The ribosomal silencing factor RsfS from Bacteroidales posed a problem of mixed chemistry: a binder had to cover aromatic and aliphatic side chains spread over helices, strands and loops while accommodating the charged and polar groups among them. Every structure and binding outcome described here was computed, and none was measured.

The target sequence was: MDIAKKELETIAMAMLDKRAKNVISLDLRKIGTAIADYFVICNADSTTNVAAICDNIEKEMEEKCGRSVVRMQGKENAFWVIMDYADIVIHIFQTQYREFYRLEDLWADAVKTDYKDDEPDGE

The starting minibinder, of 67 residues, was: QYKNFSKKEKKKKSQKVELLIELGKLLEKYGVPLSIFKKFIKVLRNPNSSIEEIKELAKEFEETVKQ

Predicted structure:
């Protein structure tokens, strides 16, 4: 099993479990950016939900992958939370900030994976 | 000198994440115009950008918003 794939899926499922929207990962390895190998990005409408997503990611990464966050920024205001797991950097936006800044568009050449947040219920 | 190259790469990644975190702090404290946000990210993603160039960008923006 690919360890990065397991970790990306753990993060994405933790996001979806707390009803995160527009959950994607970006594979940055071909770009050679020297920031991280992957980004994982989602948003939520309320700052309370952004913080809950952040908490759930920490819990699930500890329980399922044995990993602790290296450093984190922005949880107190929860407009844009950055969680640094070294090879993976996670971005959790309040929706208005994601829509304004559109971080993923600046990485449009990355390989993008969508995690089942866009499908209408009852397909 | 392949071993020393790997150490320098890891240090640069950590410093770039620190600078990304600094952008997050600037956003919280002042708000960041879209053009400045885009400039920050483009410099950060460029593998050839220097850490000093990125730090100068952060300093210039902070000085501008304090005026």
């Amino acid at each position: 099993m690919d360890i990065a794939k397991k970790e990306l899926e753990t993060i994405a499922m933790a996001m979806l479990d707390k009803r995160a929207k527009n959950v994607i990962s970006l594979d940055l390895r071909k770009i050679g950016t020297a920031i991280a190998d992957y980004f994982v990005i989602c948003n939520a409408d309320s700052t309370t939900n952004v913080a809950a997503i952040c908490d759930n990611i920490e819990k699930e990464m500890e329980e399922k992958c044995g990993r602790s966050v290296v450093r984190m920024q922005g949880k107190e205001n929860a407009f844009w939370v950055i969680m640094d797991y070294a090879d993976i950097v996670i971005h959790i936006f309040q929706t208005q900030y994601r829509e304004f800044y559109r971080l993923e568009d600046l990485w449009a050449d990355a390989v993008k994976t969508d995690y089942k947040d866009d499908e209408p219920d009852g397909e | 000198q392949y071993k020393n190259f790997s150490k320098k790469e890891k240090k640069k990644k950590s410093q770039k994440v620190e600078l990304l975190i600094e952008l997050g702090k600037l956003l919280e404290k002042y708000g960041v115009p879209l053009s400045i946000f885009k400039k920050f990210i483009k410099v950060l993603r460029n593998p050839n950008s220097s850490i000093e160039e990125i730090k100068e960008l952060a300093k210039e923006f902070e000085e501008t918003v304090k005026q």

In the starting model, the binder's first helix crossed the target's strands around R71, Q73 and W80, and its second helix met the target's helical residues from F100 to W107. Each candidate was made from, and compared with, the best design so far, termed the incumbent.

## Candidate 1: K13A

The replacement K13A, in the first helix, was computed to be favorable. Lysine had lain against target A34 and I35 and formed a salt bridge with D37, whereas alanine touched only I35. Binder Y2 meanwhile gained a backbone hydrogen bond to target D37 and contacts with A86 and D87, which may have outweighed the lost salt bridge. This candidate became the incumbent.

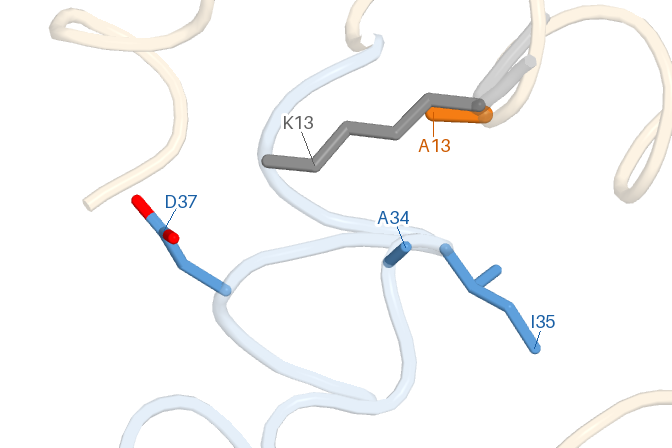
K13A is shown with the old side chain gray, the new one orange, and target A34, I35 and D37 blue. These views use one predicted model apiece and draw its polar contacts as dashes; only those that persist from model to model count as bonds in the text.

## Candidate 2: K25F and L34M

Together, K25F in the first helix and L34M in the second were computed to be strongly unfavorable. Phenylalanine extended the lysine's contact with target Q73 to R71, M72 and I82, but binder E28 lost its hydrogen bond to Q73. Methionine gave up the leucine's hold on target F100 and Y101. Either loss could have contributed.

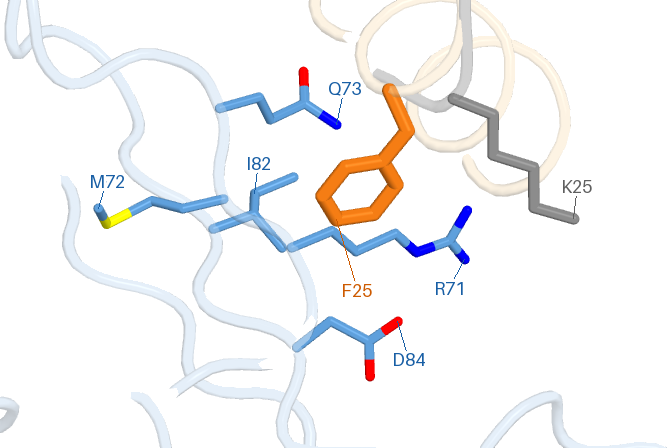
K25F is shown near target R71, M72, Q73 and I82, with the old binder superimposed on the new pose.

## Candidate 3: R45K

R45K, in the second helix, made no appreciable computed difference and was not retained. Like arginine, lysine formed hydrogen bonds with target T33 and L106, rested against W107 and paired with D109, suggesting that either long, cationic side chain suited this position.

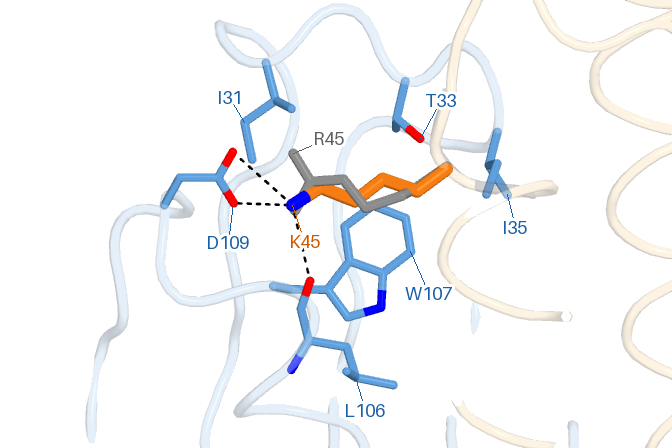
R45K is shown among target T33, L106, W107 and D109.

## Candidate 4: I21L

The computed effect of I21L, in the first helix, was neutral, and the incumbent stood. Leucine met target R71, Q73 and I82 as its isomer had. Binder E18 lost its salt bridge to target R71 without evident net cost.

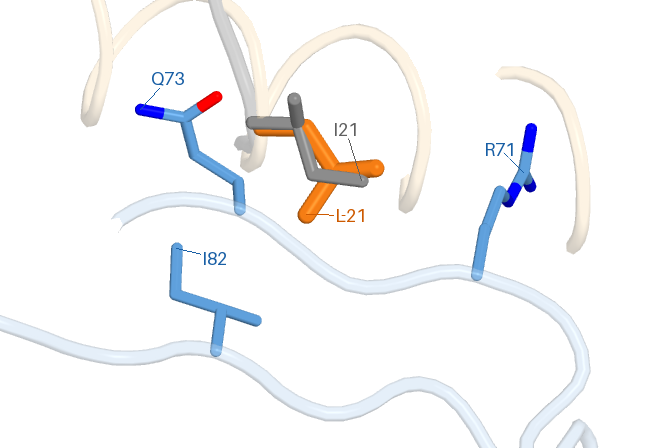
I21L is shown against target R71, Q73 and I82.

## Candidate 5: Y2V and F37D

Combining Y2V in the N-terminal loop with F37D in the second helix was computed to be highly unfavorable. Valine kept the backbone hydrogen bond to target D37 but no longer reached A86. Binder F37 had nestled among target W80, Y101, L103 and L106, where aspartate found no stable contact, and binder L27 and V32 lost interactions with Y101. Placing a charge at a hydrophobic patch was the likelier cause, although it was not tested alone.

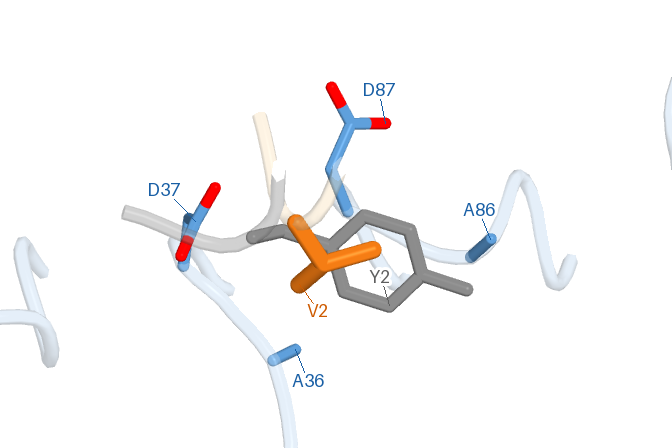
Y2V is shown beside target A36, D37, A86 and D87.

## Candidate 6: Q1S and I21M

Q1S with I21M gave a favorable computed result, and both were carried forward. At the binder's N-terminus, glutamine's contact with target R29 gave way to a glancing one between serine and D37. Methionine preserved the isoleucine's contacts with target R71, Q73 and I82 and added M72. Its longer, flexible chain may have fitted the strand better than isoleucine or leucine, but its contribution could not be separated from the serine's.

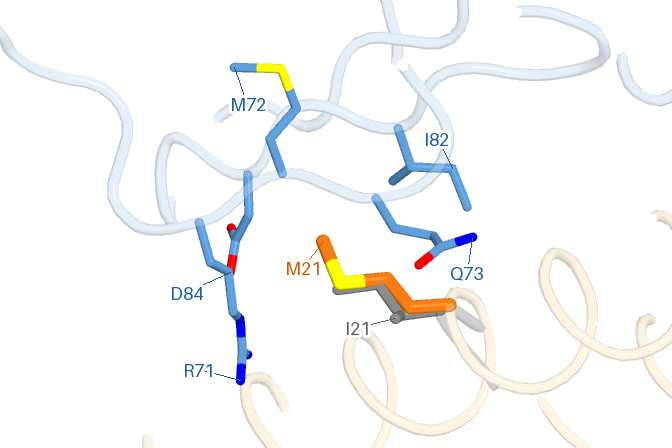
I21M is shown against target R71, M72, Q73 and I82.

## Candidate 7: I41M and R45K

The second-helix pair I41M and R45K was computed to be neutral and was set aside. Methionine occupied the isoleucine's place against target L103, L106 and W107, while lysine maintained the salt bridge to D109. Both apparently conserved the local chemistry, despite some exchange of contacts elsewhere.

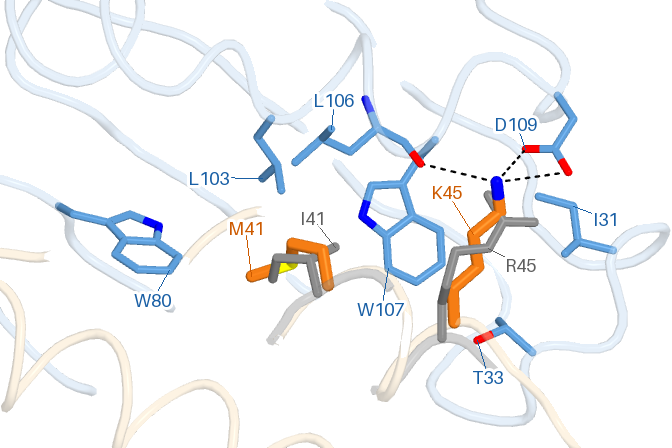
R45K and I41M are shown with target T33, L103, L106, W107 and D109.

## Candidate 8: V32M and F37L

A strongly unfavorable result was computed for V32M, in the loop between the first two helices, together with F37L. Methionine retained the backbone hydrogen bond to target Y101 but not the valine's packing. Leucine reached target Y101 and L103, yet fell short of W80 and L106. Hydrophobic character alone may therefore have been insufficient at binder position 37, although V32M could have shared the blame.

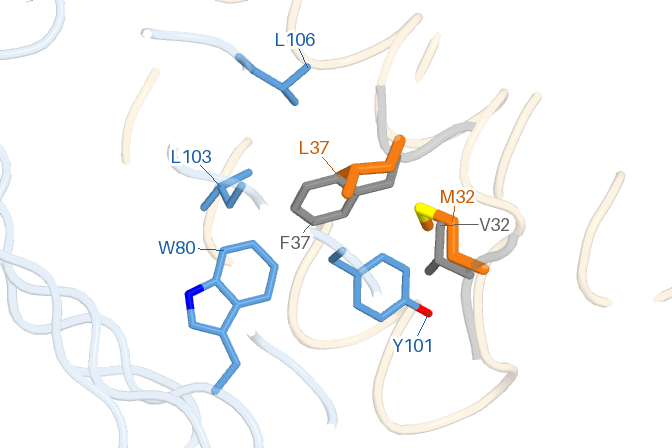
F37L and V32M are shown with target W80, Y101, L103 and L106.

## Candidate 9: L23A and I41W

L23A in the first helix, paired with I41W, was computed to be very unfavorable. Alanine only grazed target W80, on which leucine had rested. Tryptophan kept the isoleucine's partners and added target F39, W80 and H91. The wider reach brought no net benefit, perhaps because the indole crowded the site or because shortening binder L23 cost more.

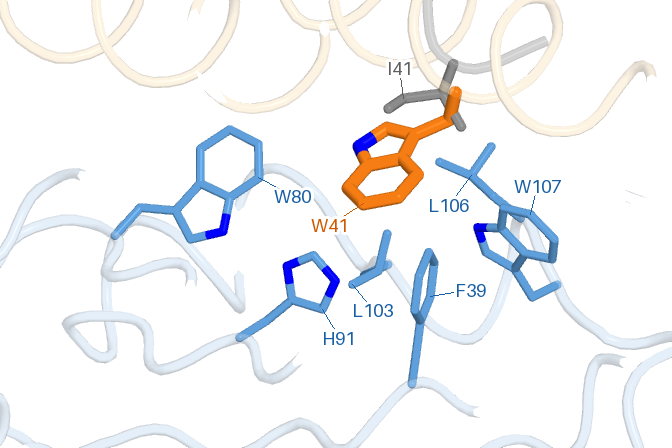
I41W is shown among target F39, W80, H91, L103, L106 and W107.

## Candidate 10: G24Y and L34M

Introducing G24Y in the first helix alongside L34M was computed to be unfavorable. Glycine had scarcely met target Q73 and W80; tyrosine engaged both, reached G74 and hydrogen-bonded to the W80 backbone. However, binder L23 lost target W80, and binder E28 switched its hydrogen bond from Q73 to N77, as though the ring had displaced its neighbors. Methionine held target Y101 but not F100.

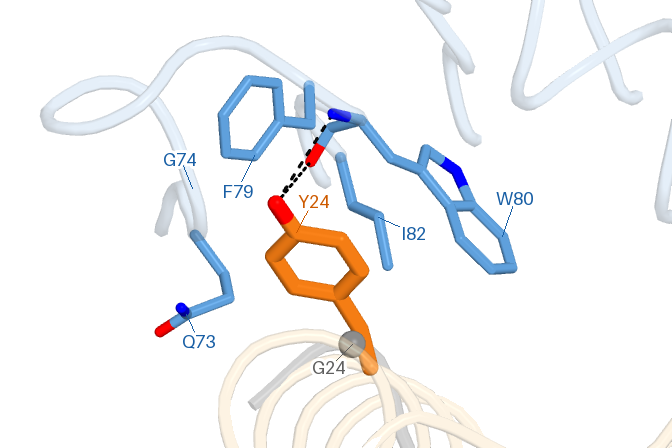
G24Y is shown near target Q73, G74 and W80.

## Candidate 11: G24F and I41F

With G24F and I41F, the computed outcome was strongly unfavorable. Binder F24 covered target Q73, G74, W80 and I82, far more than glycine had, and F41 added W80 to the isoleucine's contacts. Again binder L23 lost target W80 and binder E28 its bond to Q73, consistent with crowding by one or both rings.

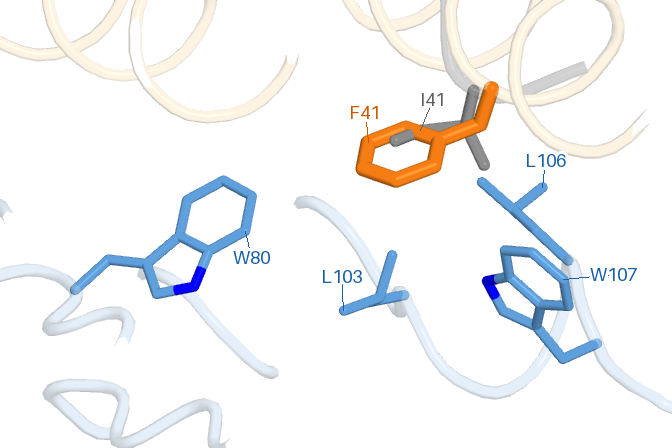
I41F is shown among target W80, L103, L106 and W107.

## Candidate 12: F5M

F5M, in the N-terminal loop, was computed to be neither favorable nor unfavorable, leaving the incumbent in place. Methionine leaned on target A34 as phenylalanine had, so this small nonpolar contact seemed not to require a ring.

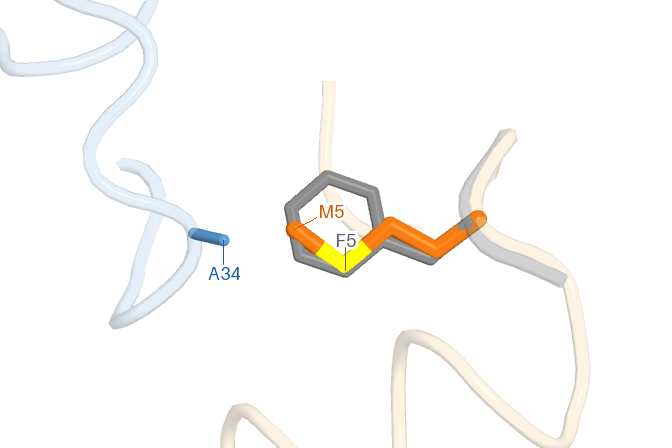
F5M is shown beside target A34.

## Candidate 13: L23V and L27K

The first-helix replacements L23V and L27K were computed to be highly unfavorable. The shorter valine lost contact with target W80. Lysine still lay along target W80, Y97 and Y101 but lost F79, and it brought a charge to an aromatic surface. Poorer coverage and the cost of desolvating that charge were both plausible causes.

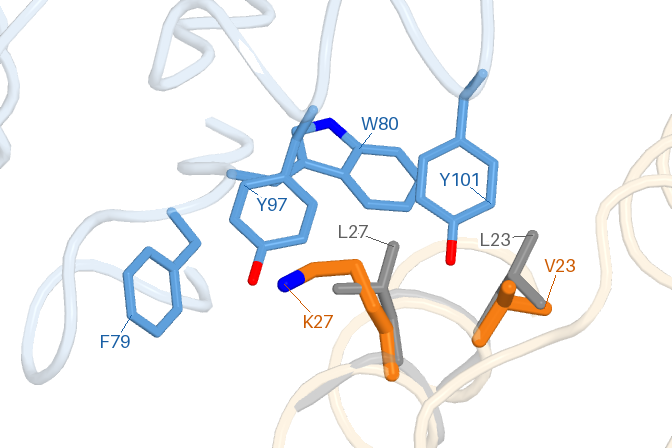
L27K and L23V are shown with target F79, W80, Y97 and Y101.

## Candidate 14: Y2R and P47H

An unfavorable effect was computed for the loop replacements Y2R and P47H. Arginine formed a salt bridge with target D37 but surrendered the tyrosine's backbone hydrogen bond and its contacts with A86 and D87. Histidine merely brushed target G32 and T33, where proline had sat against G32. The new charge pair apparently could not offset the looser fit.

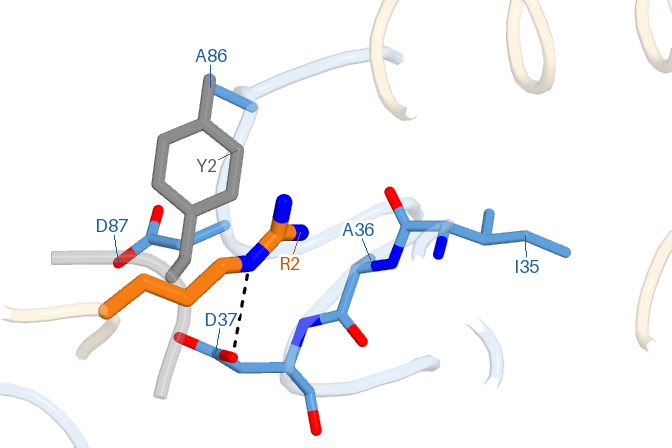
Y2R is shown beside target A36, D37, A86 and D87.

## Candidate 15: F5M and I36M

F5M combined with I36M, in the second helix, was computed to be favorable, and this candidate became the incumbent. Binder M5 again kept the contact with target A34. Because F5M alone had been neutral in the same background, the gain pointed to I36M, by itself or in combination. Neither residue at position 36 touched the target steadily, so the contacts did not explain the result.

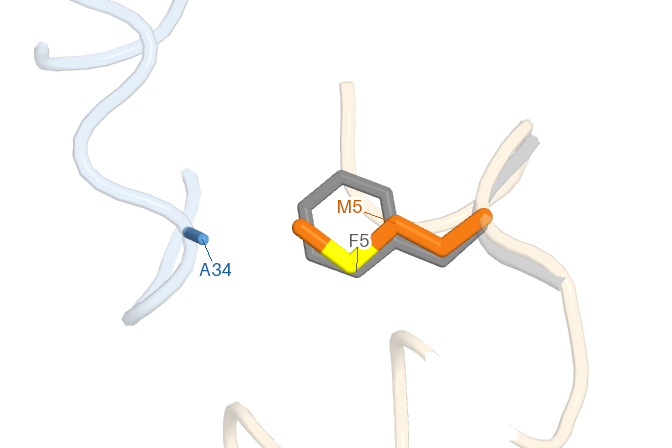
F5M is shown next to target A34.

## Candidate 16: A13F and M21Y

Placing A13F and M21Y in the first helix was computed to be unfavorable. Phenylalanine spread from target I35 onto A34 and A36, and tyrosine kept the methionine's partners while hydrogen-bonding to the R71 backbone. Binder E28, however, exchanged its hydrogen bond to target Q73 for one to N77, possibly because the added bulk shifted the helix.

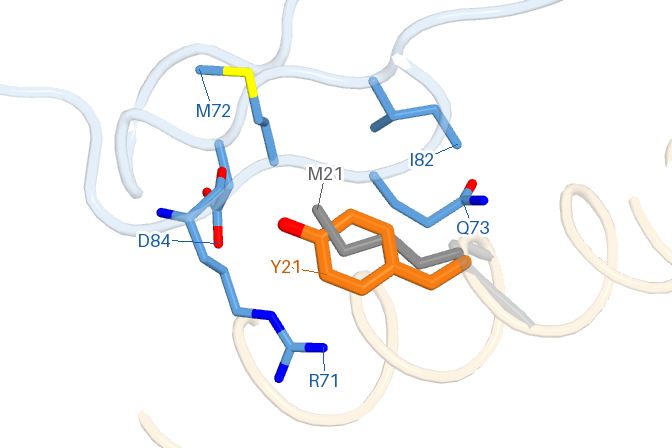
M21Y is shown against target R71, M72, Q73 and I82.

## The final design and the preferences of the site

Candidate 15 was the best overall. It carried Q1S, F5M, K13A, I21M and I36M and was computed to be far more favorable than the start, with a confidently predicted interface.

Its sequence was: SYKNMSKKEKKKASQKVELLMELGKLLEKYGVPLSMFKKFIKVLRNPNSSIEEIKELAKEFEETVKQ

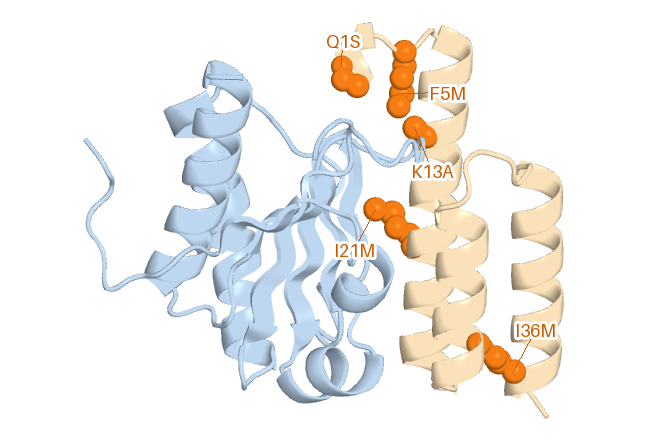
The final complex is shown with the target pale blue, the binder pale orange and the side chains that differ from the start as orange spheres.

The predictions favored a closely fitted hydrophobic center: phenylalanine at binder position 37 among target W80, Y101, L103 and L106, leucines at 23, 27 and 34 against the target's aromatic residues, and isoleucine or methionine at 41. Around it, they favored methionine at 21 along the target strand, alanine at 13 and tyrosine at 2 by the target loops, and methionine at 36 outside the direct contacts. The preferred polar arrangement set arginine or lysine at binder position 45 opposite target D109, and binder E28 opposite target Q73.

Since most replacements came in pairs, the features to avoid remained inferences: charge at binder positions 27 or 37, smaller side chains at 23 or 37, methionine at 34, and aromatic rings at 13, 21, 24, 25 or 41. Overall, the predictions favored preserving the fit around target W80 and Y101 over adding bulk to reach more of the surface.